Designing a minibinder against a PilT domain protein

The target is a PilT protein domain protein from Cyanobacteriota: MKLVVDTGPFIAIFSRSDSEHENCLRGYQQIISEGDELYTSFPIFCEVHKLLLQRLGDRVARNQLIALEEAVSIVPFELMDIQDAIALVSSIPQWKGTLQDASIVILTRTLNCPVWTLDYRDFSRFNDLEFWTPKIEK

The starting binder, a 72-residue minibinder, is: MSEEEKRIRRLFKNFVRAQGGDPEHPQVKELIEKAVDEMMEVMDDEKARKKTYQKLIAPFILLLEKLEEEEQ

This is the structural model for those sequences.
């Protein structure tokens, strides 16, 4: 199955000190066991790089960026996607989502697949989105 | 050793360094060589290569966390 991944899970997987690290690593292992294909948008890929650079410095961030490109399909943001993203952030009252958030909504709709995000509240206004979360172990 | 095999080995060594680990640790070296072998089997198929790389990442993260805990 295809799965779109937002910024949060990527950061948590690569950052052992992140409070969501264990949950997201378990989720990643579940994705692998289920044979899922991982996708993200180019704007999210850029946001991940920015956060890794800020937290971990240029050498580590460069190596993690390479690892992400090896593991994840990064979908380019085309002109129509830019127009759709602008419409989302400017025409929906009281939604404070960024262009990066809009890119996830657009990609998820294009691929017609679930999205994995740690920011459920931000995306829950989109009734057509299906959310994926790691299974809870008992 | 082929140039592609060298590139793949460097890919995993750099990932280990990025995770704060030592690619020369005996257990890590063993895992790297296993990972290189698996990647070489699929290197000409981009989709299979991504799936194989995805599968190999978590074992490295878990090994490095275990080794760090043993140092405490």
């Amino acid at each position: 199955m295809k799965l779109v991944v937002d910024t949060g899970p990527f950061i948590a997987i690569f950052s052992r000190s992140d409070s969501e690290h264990e949950n997201c690593l378990r989720g990643y292992q579940q994705i692998i066991s289920e044979g899922d294909e991982l996708y993200t948008s180019f704007p999210i890929f850029c946001e991940v790089h920015k956060l890794l650079l800020q937290r971990l410095g240029d050498r580590v961030a460069r190596n993690q960026l390479i690892a992400l490109e090896e593991a994840v399909s990064i979908v380019p943001f085309e002109l129509m996607d830019i127009q759709d993203a602008i419409a989302l952030v400017s025409s929906i009252p009281q939604w404070k989502g960024t262009l990066q958030d809009a890119s996830i909504v657009i990609l998820t709709r294009t691929l017609n697949c679930p999205v994995w995000t740690l920011d459920y509240r931000d995306f829950s206004r989109f009734n057509d989105l299906e959310f994926w979360t790691p299974k809870i172990e008992k | 050793m082929s140039e592609e095999e060298k590139r793949i080995r460097r890919l995993f060594k750099n990932f280990v360094r990025a995770q704060g680990g030592d690619p020369e640790h005996p257990q890590v070296k063993e895992l790297i060589e296993k990972a290189v072998d698996e990647m070489m089997e699929v290197m000409d198929d981009e989709k299979a290569r991504k799936k194989t790389y995805q599968k190999l990442i978590a074992p490295f993260i878990l090994l490095l966390e275990k080794l760090e805990e043993e140092e405490q």

All structures and changes in binding described here are predicted, not measured.

Step 1. Problem: We need a binder at least as good as the parent, the best design so far. Does I57L clear that bar? Solution: Yes, it is predicted to match it. Ile57, in binder helix 3, rests against target Tyr28, whereas leucine only grazes Tyr28 and Ala71. That packing seems to matter little, and the starting design remains the parent.

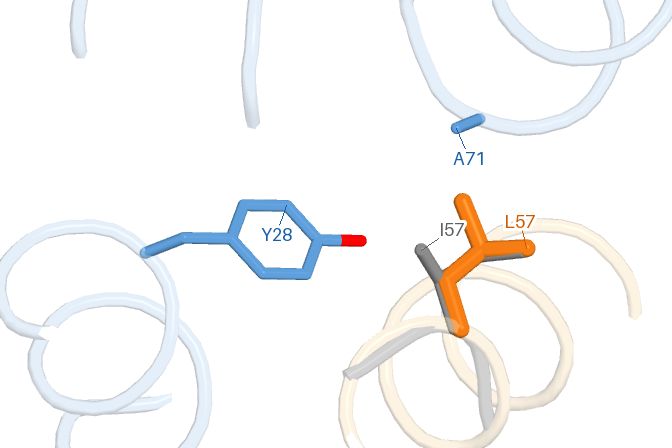
I57L beside target Tyr28 and Ala71, with the old side chain gray, the new one orange and target residues blue. The close-ups each come from a single predicted structure, whose polar contacts are dashed; only those that persist from model to model count as bonds in the text.

Step 2. Problem: Does E68A sacrifice binding strength? Solution: No, predicted strength is preserved. Glu68, late in binder helix 3, forms a salt bridge with target Arg16, which alanine scarcely reaches. The charge pair appears dispensable, but with no gain the parent stays.

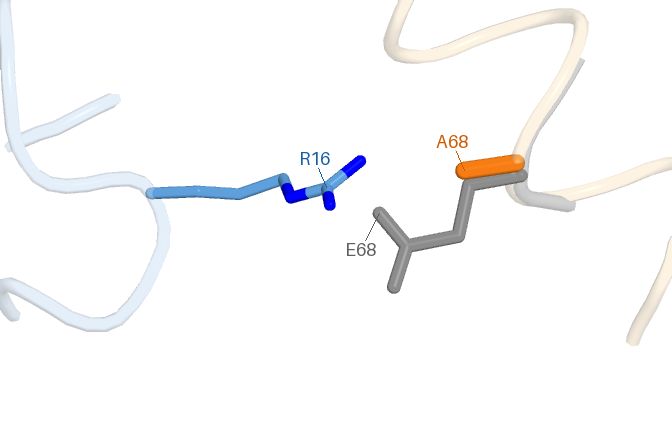
E68A beside target Arg16.

Step 3. Problem: How would you characterise the outcome of A58R? Solution: Predicted binding is impaired. Ala58, in binder helix 3, lies against target Tyr28 and Gln29. The variant has no reliable binding mode, so its contacts cannot be read; a long, charged side chain may be hard to accommodate here. We keep alanine.

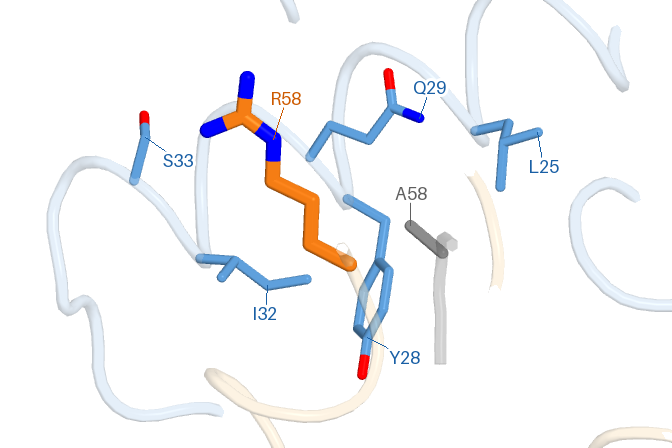
A58R among target Leu25, Tyr28, Gln29 and Ile32.

Step 4. Problem: Does A18M/I57Y/E68D cost us anything? Solution: Yes, predicted binding weakens. In the parent, Ala18 of helix 1 touches target Gln64, Ile57 touches target Tyr28, and Glu68 pairs with target Arg16. The variant cannot be placed with confidence, and no single edit can be blamed. All three are dropped.

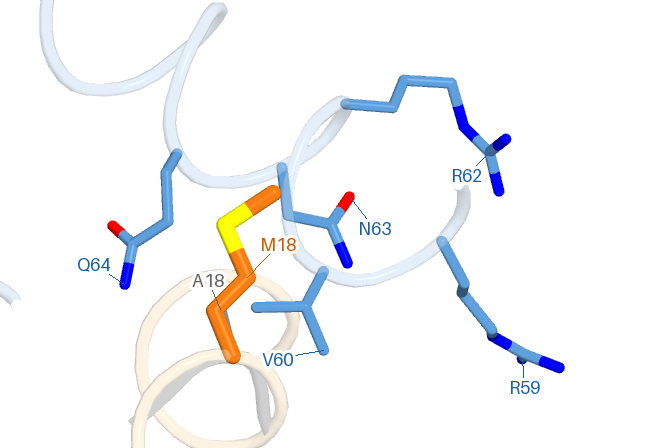
A18M, laid onto the parent's pose, near target Val60, Asn63 and Gln64.

Step 5. Problem: In your opinion, does K47V push affinity up or down? Solution: Neither direction, the prediction suggests. Lys47, early in binder helix 3, pairs with target Glu37, while the short, neutral valine hardly meets it. This salt bridge also looks optional. The parent is unchanged.

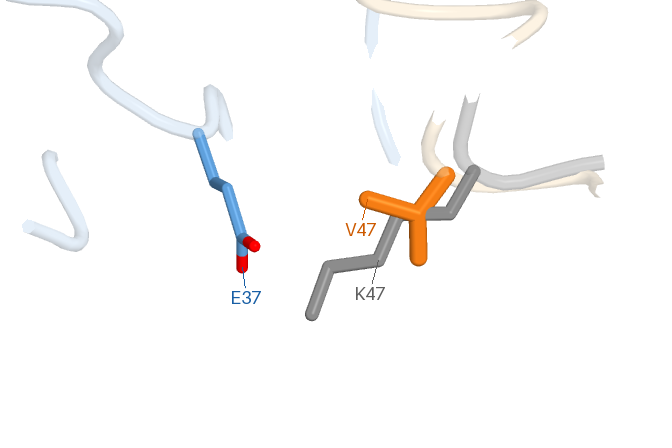
K47V beside target Glu37.

Step 6. Problem: Does Q54L at least equal the parent? Solution: Yes, and it is predicted to surpass it. Gln54, in binder helix 3, contacts target Ile32 and Ala71 and hydrogen-bonds to the Ala71 backbone. Leucine gives up that bond and Ile32, keeps a backbone hydrogen bond with target Tyr28, and nestles among Tyr28, Leu38 and Ala71. Binder Lys51 also gains a salt bridge with target Glu37. A nonpolar side chain probably suits this greasy patch better than an amide, whose burial means shedding water. Q54L is carried forward.

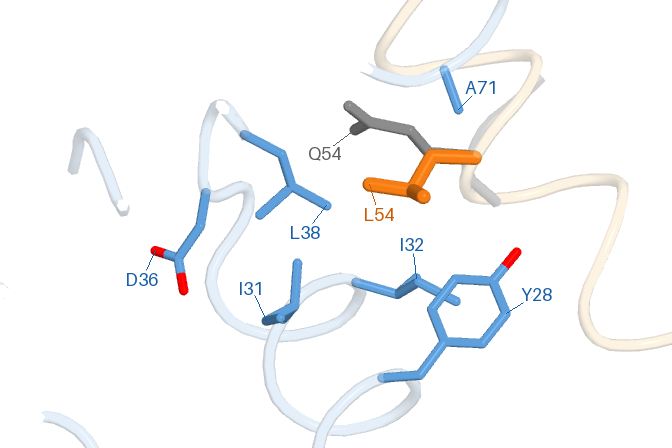
Q54L among target Tyr28, Ile32, Leu38 and Ala71.

Step 7. Problem: Does E68Y give up any binding strength? Solution: No, computed strength holds. Tyrosine loses the salt bridge to target Arg16 and finds no lasting partner. As with alanine, the binder seems indifferent to the loss. Glu68 stays.

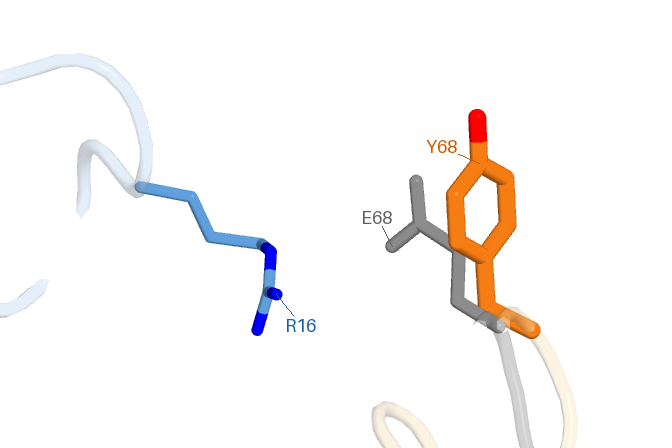
E68Y near target Arg16.

Step 8. Problem: What is the binding outcome of A58Y? Solution: Predicted binding is greatly improved. In this parent, Ala58 touches only target Tyr28. Tyrosine spreads across target Leu25, Tyr28, Gln29 and Ile32 and hydrogen-bonds to the Leu25 backbone. Its ring plausibly covers a largely nonpolar surface that alanine leaves open. Arginine is large too, so the lesson seems to be shape and chemistry rather than size alone. A58Y joins the parent.

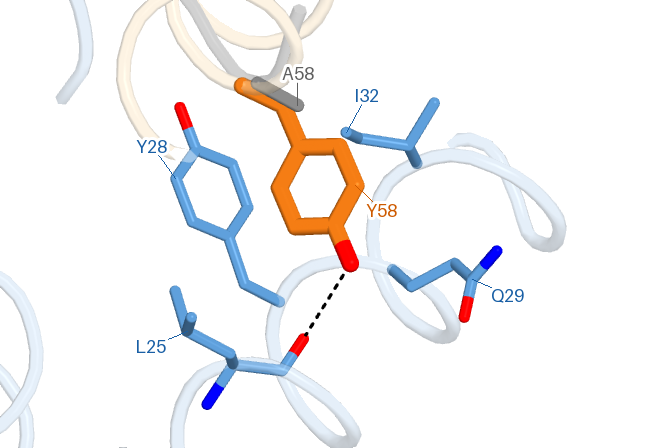
A58Y among target Leu25, Tyr28, Gln29 and Ile32.

Step 9. Problem: With Tyr58 next door, does I57L cost us anything? Solution: No cost; modelled binding holds. Isoleucine's packing on target Tyr28 gives way to glancing contacts with Tyr28 and Ala67. Either branching pattern apparently serves, and Ile57 remains.

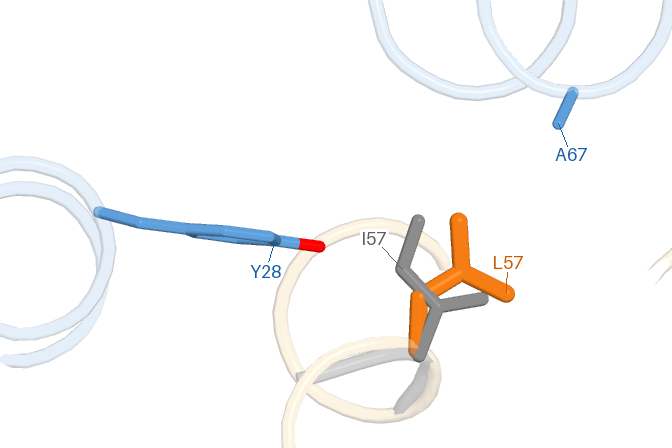
I57L beside target Tyr28 and Ala67.

Step 10. Problem: Which way does L11I/Y53M/E68D move affinity? Solution: Up, by prediction. In binder helix 1, Ile11 keeps leucine's contact with target Glu70 and adds Ile66. In helix 3, Met53 retains tyrosine's contacts with target Glu70 and Ala71 but leaves Ala67, which binder Ile57 now touches instead of Tyr28. Asp68 preserves the salt bridge to target Arg16, and binder Lys50 gains one with target Glu69. The nonpolar side chains may fit this target helix better, but credit cannot be divided. All three edits are kept.

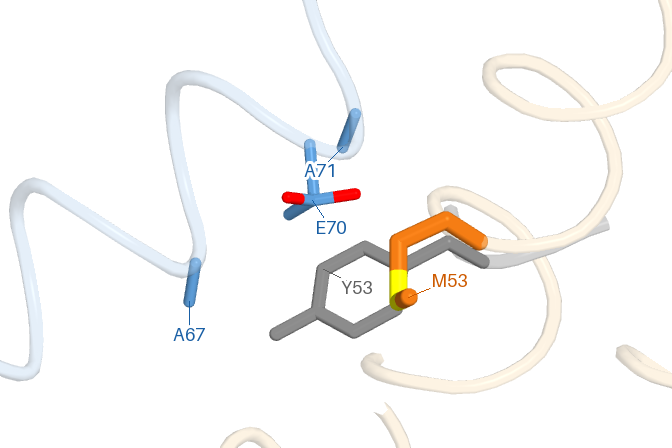
Y53M beside target Ala67, Glu70 and Ala71.

Step 11. Problem: Does K50I/M53N/E69W measure up to the parent? Solution: No, it is predicted to fall far short. Lys50, in binder helix 3, hydrogen-bonds to the backbone of target Glu69 and Val72, pairs with Glu69's charge and lies along Ala71, Val72 and Ser73. Isoleucine retains only packing on Ala71 and Val72. Asn53 keeps methionine's contacts and adds a hydrogen bond to the target Glu70 backbone. Binder Glu69 pairs with target Arg16, whereas tryptophan finds no stable contact. Losing lysine's polar network is a plausible cause, though not an isolated one. None of the edits is kept.

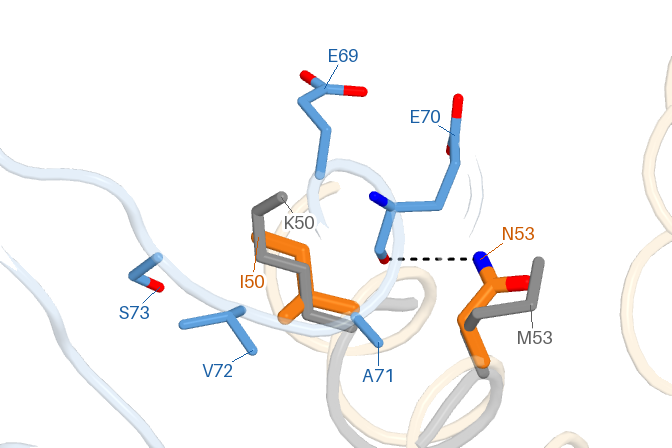
K50I/M53N beside target Glu69 through Ser73.

Step 12. Problem: Does F15Y/K50R/E65K sacrifice binding strength? Solution: Yes, a great deal of predicted strength. Phe15, in binder helix 1, sits against target Phe14 and Ala67; tyrosine keeps only Phe14. Arg50 retains the backbone hydrogen bonds and adds a bond to target Ser73, but loses the Glu69 salt bridge. In helix 3, Lys65 replaces glutamate's repulsion from target Glu22 with a salt bridge, yet loses the hydrogen bond and packing with His21. That new charge pair does not rescue the combination, and the parent stands.

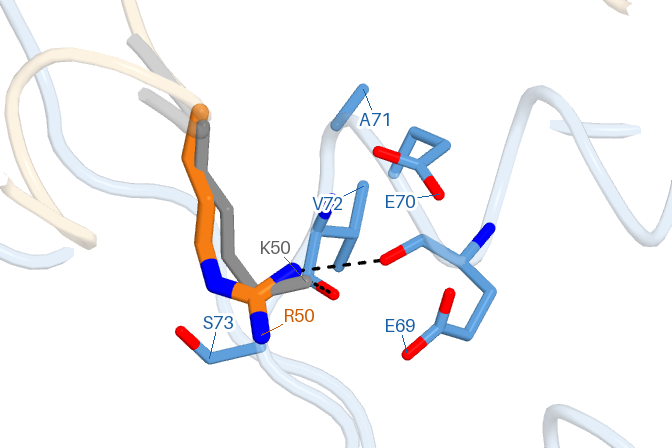
K50R, one of this step's edits, beside target Glu69 through Ser73.

Step 13. Problem: How would you describe the outcome of K50R alone? Solution: Predicted binding is impaired. Again arginine keeps the backbone bonds, gains target Ser73 as a hydrogen-bond partner and loses the salt bridge with target Glu69. Lysine's compact tip may fit this site better than a broad guanidinium group. The drop is smaller than in step 12, suggesting that F15Y, E65K or both add harm there. Lys50 stays.

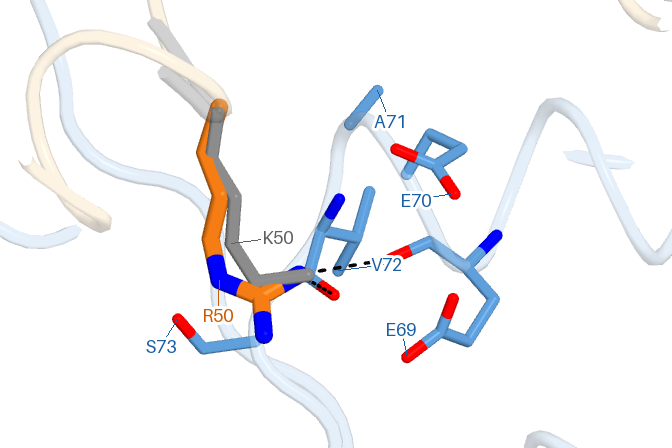
K50R beside target Glu69 through Ser73.

Step 14. Problem: Does I57L cost anything in the present parent? Solution: No, binding is expected to hold. Both isoleucine and leucine rest on target Ala67, so the swap changes little. We retain Ile57.

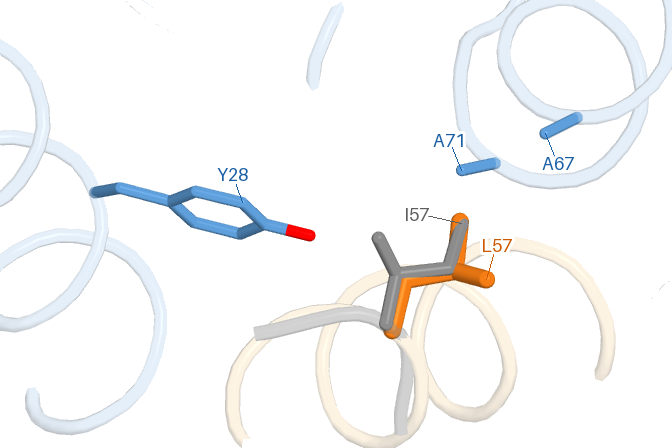
I57L near target Tyr28, Ala67 and Ala71.

Step 15. Problem: Would you say R7W/I11V/E65Y raises or lowers affinity? Solution: It lowers predicted affinity sharply. In binder helix 1, Trp7 exchanges arginine's salt bridge with target Glu70 for a hydrogen bond and packs on Ile66. The smaller Val11 keeps target Ile66 but loses Glu70. Tyr65 reproduces glutamate's contacts with target Arg16 and His21. A looser hold around Glu70 may be responsible, but the edits cannot be separated. All are discarded.

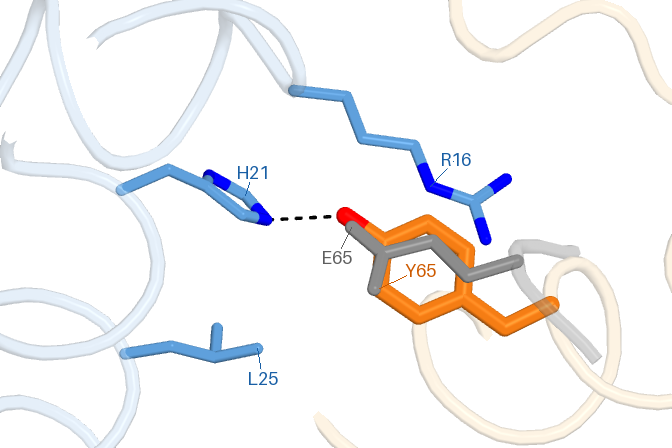
E65Y beside target Arg16, His21 and Leu25.

Step 16. Problem: Is P59Y at least as good as the parent? Solution: Yes, and better in the prediction. Neither proline nor tyrosine at this helix 3 position makes a lasting target contact, so direct contacts do not explain the gain. Proline lacks the backbone NH that a helix uses, and replacing it may let neighbours settle: binder Ile57 regains target Tyr28, and Tyr58 gains a backbone hydrogen bond with it. Binder Lys50 loses its salt bridge with target Glu69, so that pair seems inessential. P59Y is carried forward.

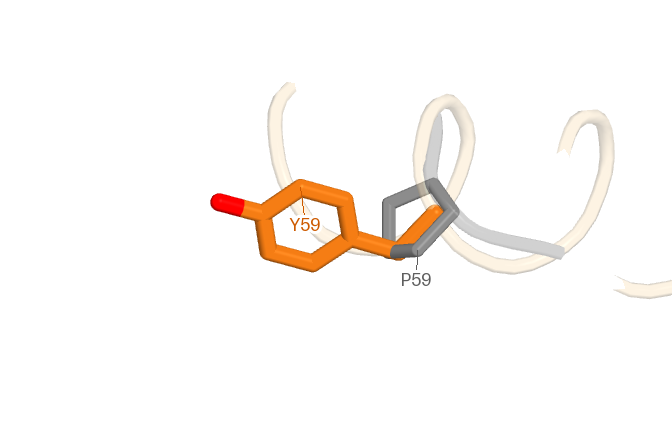
P59Y, with no target residue close enough to draw.

Step 17. Problem: Is binding strength sacrificed by N14T/Q19L/D68Y? Solution: Yes, heavily, as modelled. In binder helix 1, Thr14 touches target Asn63 as asparagine does. Gln19 hydrogen-bonds to target Gln64 and the Phe14 backbone, and leucine can do neither. Tyr68 merely leans on target Arg16, and binder residues 68 and 69 both lose their salt bridges to it. Since tyrosine at 68 is tolerated in step 7, Q19L is the likeliest suspect, though it is never tried alone. The parent stays.

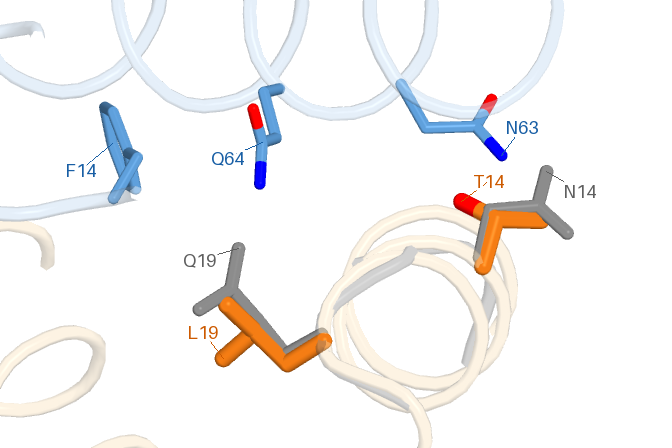
Q19L/N14T beside target Phe14, Asn63 and Gln64.

Step 18. Problem: How would you characterise the outcome of F15R? Solution: Predicted binding is severely impaired. Phe15 packs against target Phe14, Gln64 and Ala67. Arginine keeps Ala67 and hydrogen-bonds to Gln64 but abandons Phe14, and binder Gln19 loses both its hydrogen bonds. A charged group is probably a poor substitute for a ring in this nonpolar contact. Phe15 stays.

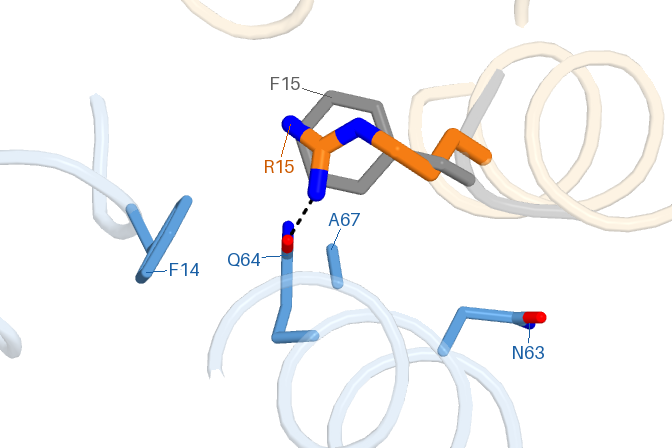
F15R among target Phe14, Asn63, Gln64 and Ala67.

The best design is that of step 16, carrying L11I/Y53M/Q54L/A58Y/P59Y/E68D. Its modelled interface is confident, and it is predicted to bind far better than the start: MSEEEKRIRRIFKNFVRAQGGDPEHPQVKELIEKAVDEMMEVMDDEKARKKTMLKLIYYFILLLEKLDEEEQ

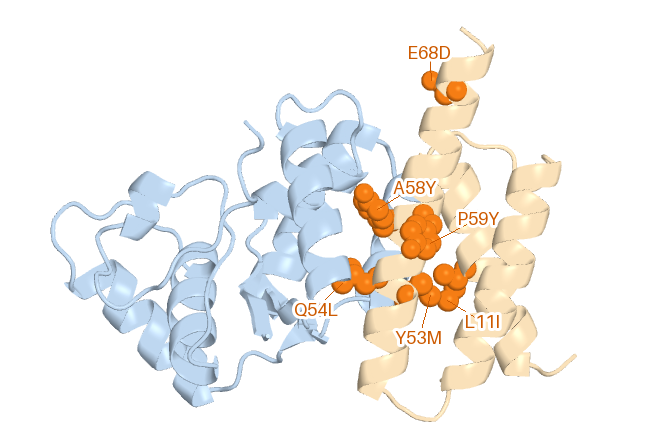
The final complex, with the target pale blue, the binder pale orange and side chains that differ from the start as orange spheres.

What does this target want? The predictions favor nonpolar cover around its Tyr28: leucine at binder position 54 and, above all, tyrosine at 58, with no need for proline at 59. They favor phenylalanine at 15 against target Phe14 and Ala67, and lysine at 50 to bond with the backbone of target Glu69 and Val72. On weaker evidence from grouped edits, they favor Arg7, Ile11 and Met53 around target Glu70, and a hydrogen-bonding Gln19. Position 57 accepts isoleucine or leucine, and the salt bridges from 47 and 68 each seem optional. They disfavor arginine at 15, 50 and 58, even where it adds a hydrogen bond.